Target, the T2SS substrate NttA domain-containing protein from Gammaproteobacteria: MKNIIFTTLLLASVSIQAQEVSKEQWVAGMKTALPAHFCQQAQYFRQCFNVTAIECEEVAASTTRICLNELNSQIPITLVQPRDGTMWGSKVGACAGTAYETSLIRKRIANDKCNNISNWQ
Starting binder, a nanobody: QVQLVESGGGLVQAGGSLRLSCAASGSSFVVISTGWYRQAPGKQRELVATIDILDILTYADSVKGRFTISRDNAKNTVYLQMNSLKPEDTAVYYCRHDYVFPKFPLGYWGQGTQVTVSS

The two are predicted to dock like this:
Amino acid sequence: MKNIIFTTLLLASVSIQAQEVSKEQWVAGMKTALPAHFCQQAQYFRQCFNVTAIECEEVAASTTRICLNELNSQIPITLVQPRDGTMWGSKVGACAGTAYETSLIRKRIANDKCNNISNWQ
Amino acid sequence: QVQLVESGGGLVQAGGSLRLSCAASGSSFVVISTGWYRQAPGKQRELVATIDILDILTYADSVKGRFTISRDNAKNTVYLQMNSLKPEDTAVYYCRHDYVFPKFPLGYWGQGTQVTVSS
């Protein structure tokens, strides 16, 4: 009840200009960023599945970790930006998105918006 | 199709500034990366700046220190602030999103916005 502090938990997000990122740093960043983006309110993965934000983030975090693990040996020790971040982010994301859909097939919402791919491309 | 709409181009004197916007219509899949590219007449399209899902930025050497890419997630918009413009920056500027689509990645381009810098 005196938790003004948790309303100030907005940590400073800083954009970083970098030509190279270590695999360790990149993987750690993806574990947080990819689930958060999957589960933004407007996203397909939020709107087309019967999930709360927390459920979405838990599933997306799990599938992200699985996919990072499966691709681990292929991800370069140093990622040269922007090419490697885009390429490997896309590969991890496609893997995680597929796993998310499979995991939540029973909760998939079938409506005109969710069934028309042009709404989400 | 997702419609990416670039705006903010125009005619400006050397040394001036413009801010380009790239707005995606409606809902989308996750964007891994957004890039600004440019194409001058008779030249190949070249990468200018990128921002990715980790908020890592890159810039072409020719624009470092003059251009800034940023993203406003609430407005679903990516910006390119262009300062200290030179005639060599004259080009059609395009944005491109690289999306996560289930099973495979997918990239989309906008229609382009003309930037003309007079000497």

Residues are numbered sequentially along each chain, so the nanobody numbers follow no antibody scheme. Both the structures and the effects below come from computer prediction, not from experiment, and real binding may differ.

The target site is mostly helical. W26, M30, A33, L34, F38 and F45 give it a greasy face, G89, S90, G93 and A94 offer a flatter, small-residue surface, and I117, W120 and Q121 lie near the chain's end. A short strand, I16 to A18, has a backbone free to pair. In the starting design, CDR1 lies near F38, F45 and W120, CDR2 covers M30 and the strand, and CDR3 reaches S90, G93 and I117. Each variant below is compared with the current lead, which at first is the starting binder.

## V30H

Q: V30 sits in CDR1. What happens when it becomes histidine?

A: The predicted effect is strongly negative, and the starting binder remains the current lead. V30 lies against the target's H37, F38 and F45, while its backbone hydrogen-bonds to Q43. H30 still touches F38 and F45 and forms a side-chain hydrogen bond to Q43, but leaves H37. A likely reason is that a polar ring suits this greasy spot less well than valine.

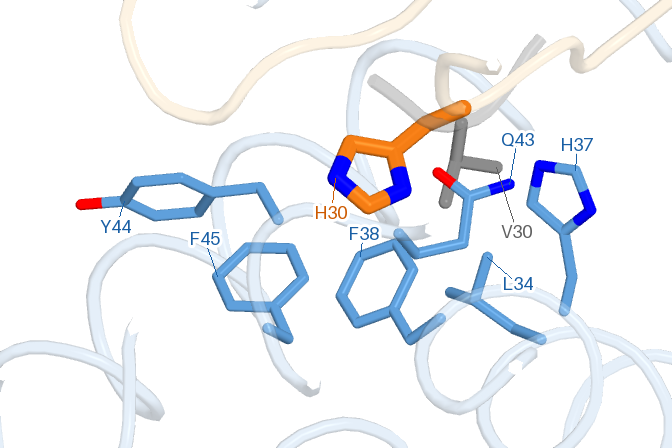
Close-up of V30H, with the old side chain in gray, the new one in orange and target residues including H37, F38, Q43 and F45 in blue. Each close-up shows one of several predicted models, with close polar atoms joined by dashes; the text follows the consensus of the predictions, so the two can differ.

## F29W

Q: Next door in CDR1, what does swapping one aromatic for a larger one do, as F29 becomes tryptophan?

A: The predicted effect is positive, and F29W becomes part of the current lead. F29 rests on the target's Y44, W120 and Q121. W29 keeps all of these, adds a side-chain hydrogen bond to the backbone of W120, and its own backbone bonds to Q43. The gain probably reflects tryptophan's larger aromatic surface and its ability to hydrogen-bond.

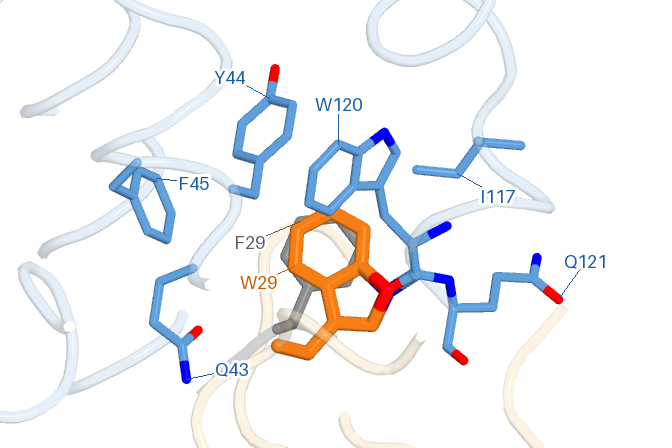
Close-up of F29W with target residues Q43, Y44, W120 and Q121.

## L57A

Q: L57 is in CDR2, beside the target's short strand. Can it shrink to alanine?

A: The predicted effect is negative, so the change is dropped. L57 lies against S15 and pairs backbone to backbone with I16 and A18. A57 only grazes A18, and neighboring D55 loses its own pairing with I16. Alanine may simply offer too little nonpolar surface to hold this edge in place.

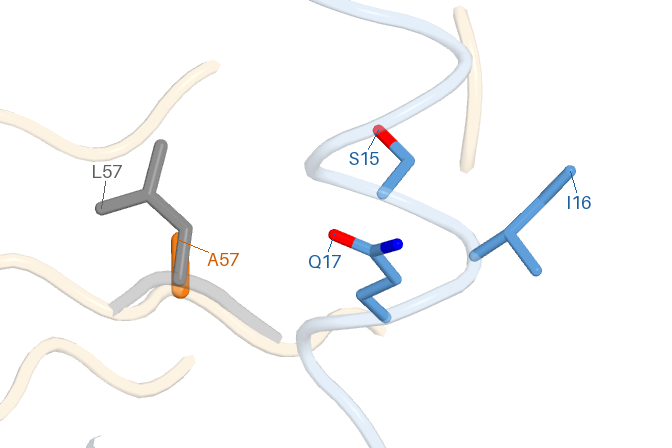
Close-up of L57A with target residues S15, I16 and Q17.

## Y59L

Q: Y59, also in CDR2, rests on the target's Q17. What if it becomes leucine?

A: The predicted effect is neutral, and the current lead stays as it is. L59 has no lasting contact with the target, so the tyrosine's touch on Q17 seems to contribute little.

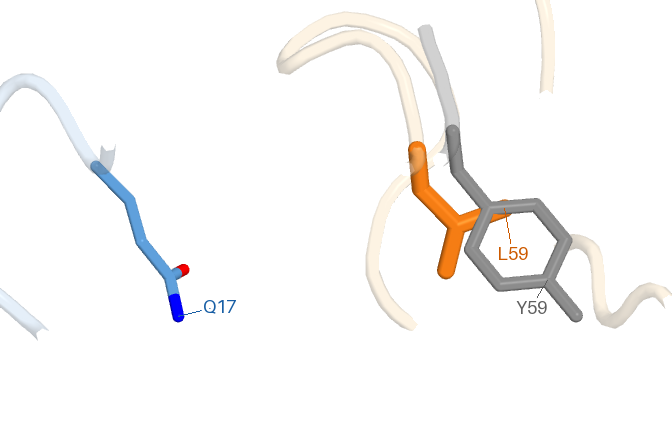
Close-up of Y59L with target residue Q17.

## I53L

Q: I53 is a CDR2 residue. Does leucine, its equally greasy isomer, do the same job?

A: The predicted effect is negative, and I53 is kept. Isoleucine sits among A33, L34 and H37 of the target. L53 holds all three and adds M30, while D55 loses its pairing with I16. The local contacts look at least as good as before, so they don't explain the drop. The different branching of the side chain is one possibility.

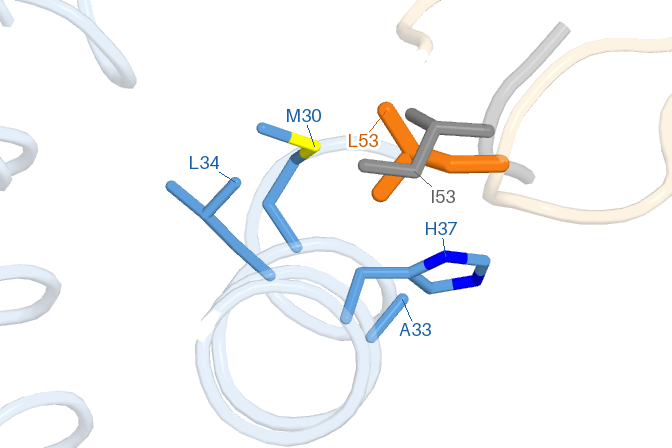
Close-up of I53L with target residues M30, A33, L34 and H37.

## D55Y with P105L

Q: What happens when D55 in CDR2 becomes tyrosine while P105 in CDR3 becomes leucine?

A: The predicted effect is negative, and neither change is carried forward. D55 touches S15 and pairs with I16 through its backbone; Y55 does neither, and L57 loses its strand pairing too. At 105, leucine rests on S90 just as proline did. A bulky ring may disturb the strand edge, but with both changes made together the blame can't be assigned.

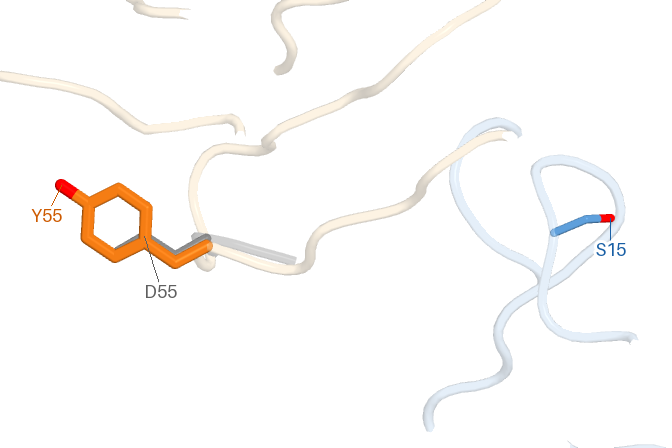
Close-up of D55Y with target residue S15.

## L54F

Q: L54 is at the tip of CDR2. Can phenylalanine take its place?

A: The predicted effect is strongly negative, and L54 stays. Leucine nestles against W26, G29 and M30 of the target. With F54, the model no longer settles on a reliable placement for the binder. Both side chains are nonpolar, so the larger size of phenylalanine is the likelier problem.

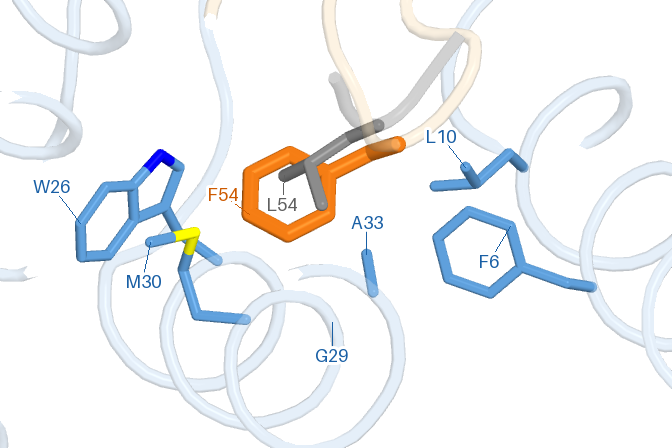
Close-up of L54F with target residues including W26, G29, M30 and A33.

## S28L with P105Y

Q: S28 in CDR1 becomes leucine and P105 in CDR3 becomes tyrosine. What does the pair do?

A: The predicted effect is positive, and both changes join F29W in the current lead. S28 touches W120; L28 moves to A42 and Q43 and pairs through its backbone with Y44. P105 rests on S90, and Y105 covers K91 as well. The D55 pairing with I16 disappears, yet the variant still improves. Larger side chains probably cover more of the target, though the pair doesn't show which change matters more.

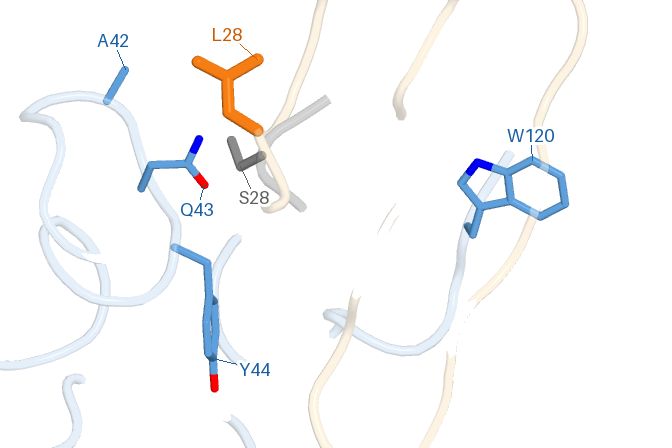
Close-up of S28L with target residues A42, Q43, Y44 and W120.

## W29F

Q: With the new neighbors in place, what if W29 goes back to phenylalanine?

A: The predicted effect is negative, so tryptophan stays. In the current lead, W29 lies on Y44 and I117, with a backbone hydrogen bond to Q43. F29 keeps Y44 and touches W120, but loses I117 and the Q43 bond. This agrees with the earlier F29W result: the larger aromatic appears to suit the site better.

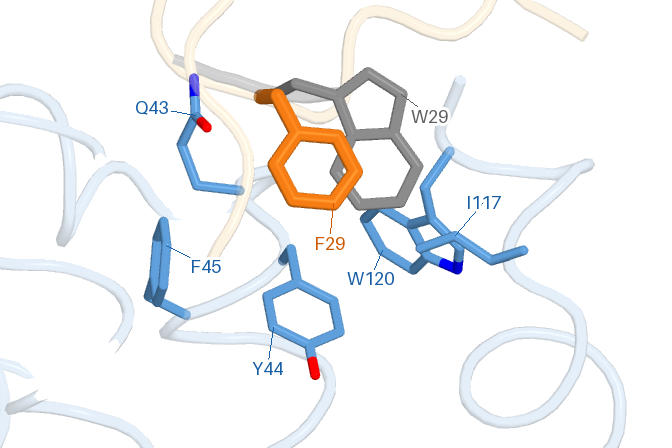
Close-up of W29F with target residues Q43, Y44, I117 and W120.

## L57F

Q: L57 in CDR2 failed as alanine. How does it fare as phenylalanine?

A: The predicted effect is neutral, and leucine is kept. In the current lead, L57 merely brushes Q19, and F57 has no steady contact at all. With so little touching the target here, a larger nonpolar side chain has little to gain or lose.

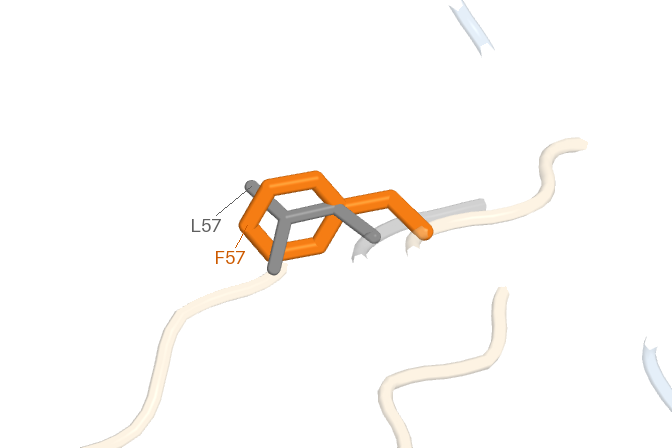
Close-up of L57F, with no target residue near enough to be drawn.

## K103Q

Q: K103 is in CDR3, against the target's T98. Does losing its positive charge matter?

A: The predicted effect is neutral, and K103 remains. Lysine and glutamine both rest on T98, and both make the same backbone hydrogen bond to it. Since the backbone makes that bond, the side chain's charge seems to matter little.

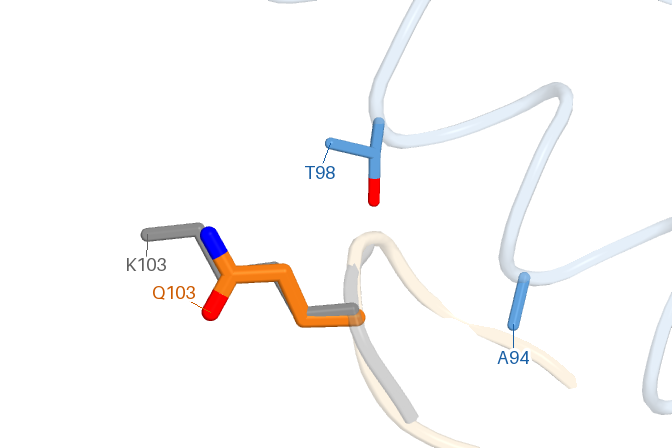
Close-up of K103Q with target residues A94 and T98.

## I53Q

Q: I53 returns, this time as glutamine. Will a polar side chain do?

A: The predicted effect is strongly negative, and isoleucine stays. I53 sits against M30, A33, L34 and H37; with Q53, the predicted complex loses any dependable arrangement. A polar amide is probably a poor match for this largely nonpolar pocket.

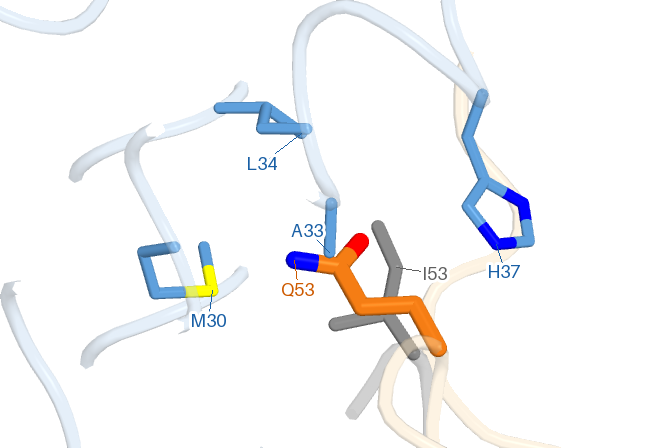
Close-up of I53Q, the variant laid onto the earlier design's pose, with target residues M30, A33, L34 and H37.

## T50I with D52G

Q: Early in CDR2, T50 becomes isoleucine and D52 becomes glycine. What follows?

A: The predicted effect is strongly negative, and both changes are dropped. T50 rests on P82 and D52 only skims Q81, yet the variant has no trustworthy binding arrangement. Such modest contacts don't explain so large a fall, and the two changes can't be told apart.

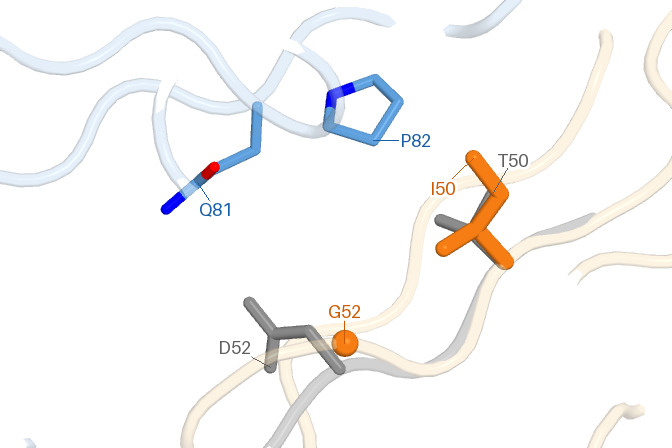
Close-up of T50I and D52G, the variant laid onto the earlier design's pose, with target residues Q81 and P82.

## W29F with P102G

Q: W29F comes back, now with P102 in CDR3 changed to glycine. What does the pair do?

A: The predicted effect is negative, and the current lead is unchanged. P102 lies against Y44, F45, G97 and E101, whereas G102, lacking a side chain, makes only glancing contact. F29 keeps the backbone bond to Q43 but loses Y44 and I117. W29F was already negative alone, so the share due to P102G is unclear.

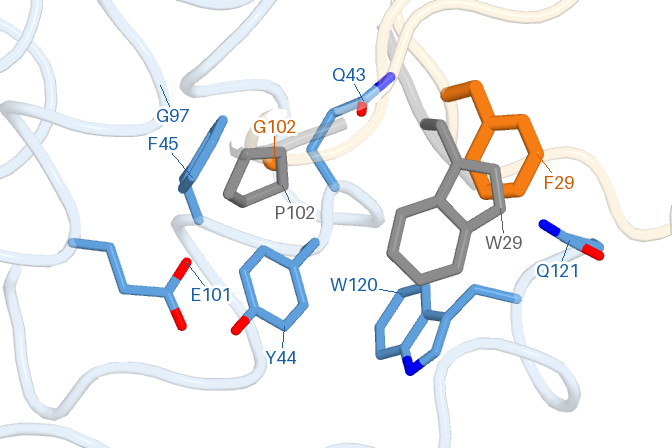
Close-up of P102G and W29F with target residues including Y44, F45, G97, E101 and W120.

## F101M with Y105L

Q: In CDR3, F101 becomes methionine and Y105 becomes leucine. Better or worse?

A: The predicted effect is strongly negative, and neither is kept. F101 sits on W120, while M101 shifts to I117 and Q121. Y105 spans S90 and K91, but L105 holds only S90. Hydrogen bonds from S33 to T86 and from K103 to T98 also vanish. Leucine's shorter reach may hurt, but the pair leaves the cause open.

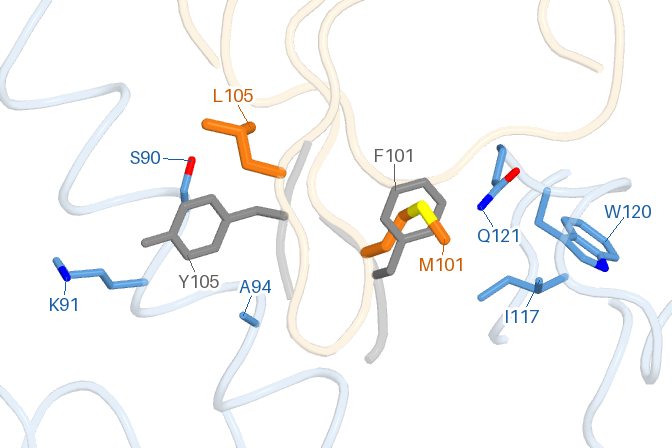
Close-up of F101M and Y105L with target residues including S90, K91, I117 and W120.

## I53Y

Q: Could an aromatic work at I53 in CDR2, as tyrosine?

A: The predicted effect is strongly negative, so isoleucine holds its place. The spot beside M30, A33, L34 and H37 loses its well-defined partner, as the binder's placement becomes uncertain. Tyrosine is both bulkier and more polar than isoleucine, and either could be the trouble.

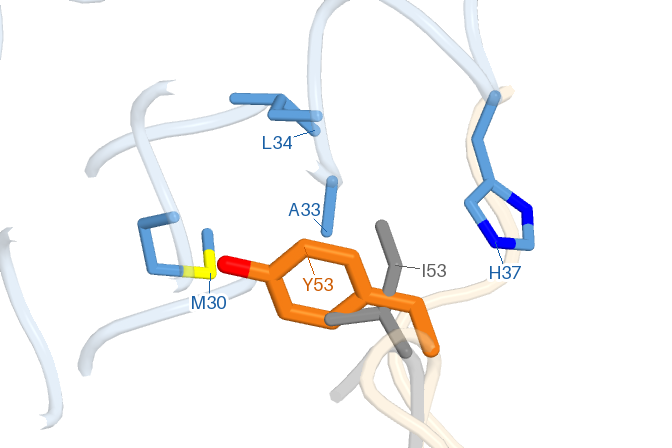
Close-up of I53Y, the variant laid onto the earlier design's pose, with target residues M30, A33, L34 and H37.

## T58S with F104L

Q: T58 in CDR2 becomes serine and F104 in CDR3 becomes leucine. How does this pair fare?

A: The predicted effect is negative, and both changes are left behind. T58 sits on Q81 and P82; S58 just skims them. Position 104 barely meets A94 either way. Serine lacks threonine's methyl group, which may weaken the fit against P82, but the effects of the two changes remain tangled.

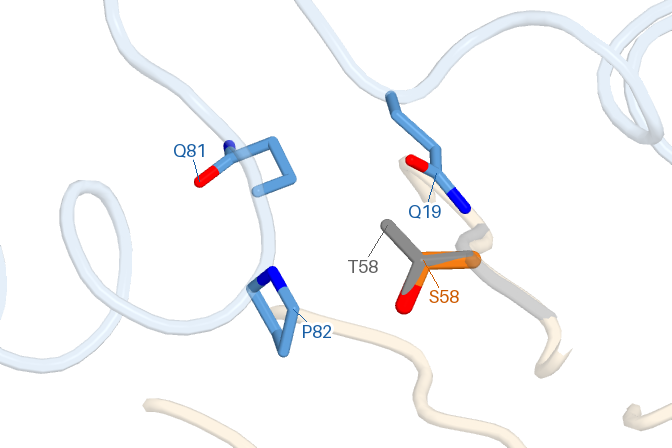
Close-up of T58S, the old binder laid onto the new pose, with target residues Q19, Q81 and P82.

## F101L

Q: F101 in CDR3 is tried alone, as leucine. What happens?

A: The predicted effect is positive, and F101L joins the current lead. F101 rests on W120; L101 turns to I117, and Y108 gains contact with Q121. A compact nonpolar side chain seems a good partner for I117. M101 reached I117 too, but was only tried alongside Y105L.

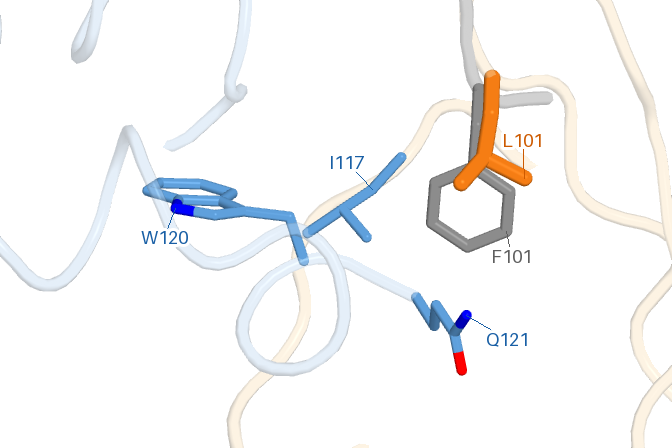
Close-up of F101L with target residues I117, W120 and Q121.

## V100R with F104W

Q: Also in CDR3, V100 becomes arginine and F104 becomes tryptophan. Does the site accept them?

A: The predicted effect is strongly negative, and the current lead stands. V100 sits against S90 and G93, and F104 grazes A94; with both replaced, the model finds no convincing way to dock the binder. A long, charged arginine may fit poorly where small valine sat, though F104W could share the blame.

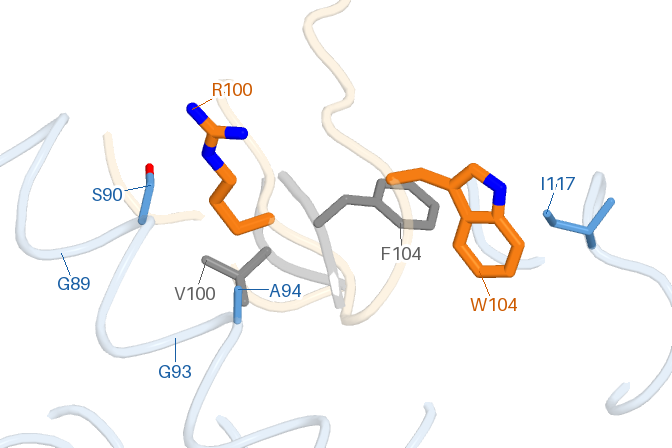
Close-up of V100R and F104W with target residues including S90, G93, A94 and I117.

## The final design

The overall best carries S28L, F29W, F101L and P105Y. Its predicted effect relative to the starting binder is strongly positive.

Final binder: QVQLVESGGGLVQAGGSLRLSCAASGSLWVVISTGWYRQAPGKQRELVATIDILDILTYADSVKGRFTISRDNAKNTVYLQMNSLKPEDTAVYYCRHDYVLPKFYLGYWGQGTQVTVSS

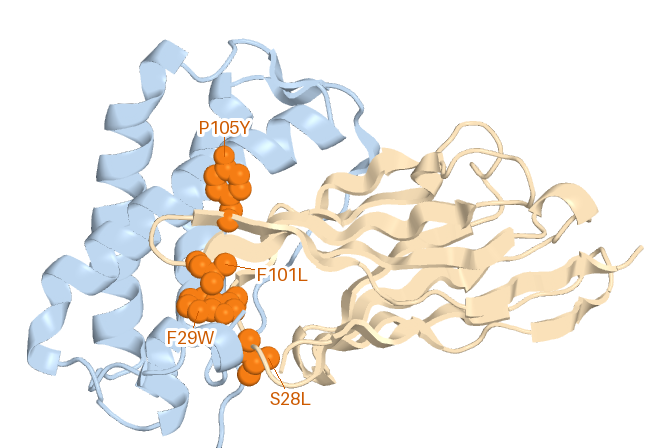
The whole final complex, with the target in pale blue, the binder in pale orange and the side chains that differ from the start as orange spheres.

## What this target wants from a binder

The predictions favor a nonpolar CDR2 tip. Position 53 wants isoleucine, since leucine, glutamine and tyrosine all do worse, and position 54 prefers leucine to phenylalanine beside W26 and M30.

In CDR1, position 29 favors tryptophan over phenylalanine in every comparison, and position 30 favors valine over histidine near F38 and F45. In CDR3, leucine beats phenylalanine at 101, close to I117. L28 and Y105 help as a pair, with their separate shares unknown.

Some positions are forgiving: 59 accepts leucine, 103 accepts glutamine, and 57 takes phenylalanine, although alanine did worse there in an earlier lead. The predictions advise against polar or oversized side chains in the pocket around I53. They also urge caution with the pairs at 50 and 52, 55 and 105, 58 and 104, and 100 and 104, where the harm is predicted but its source is not settled.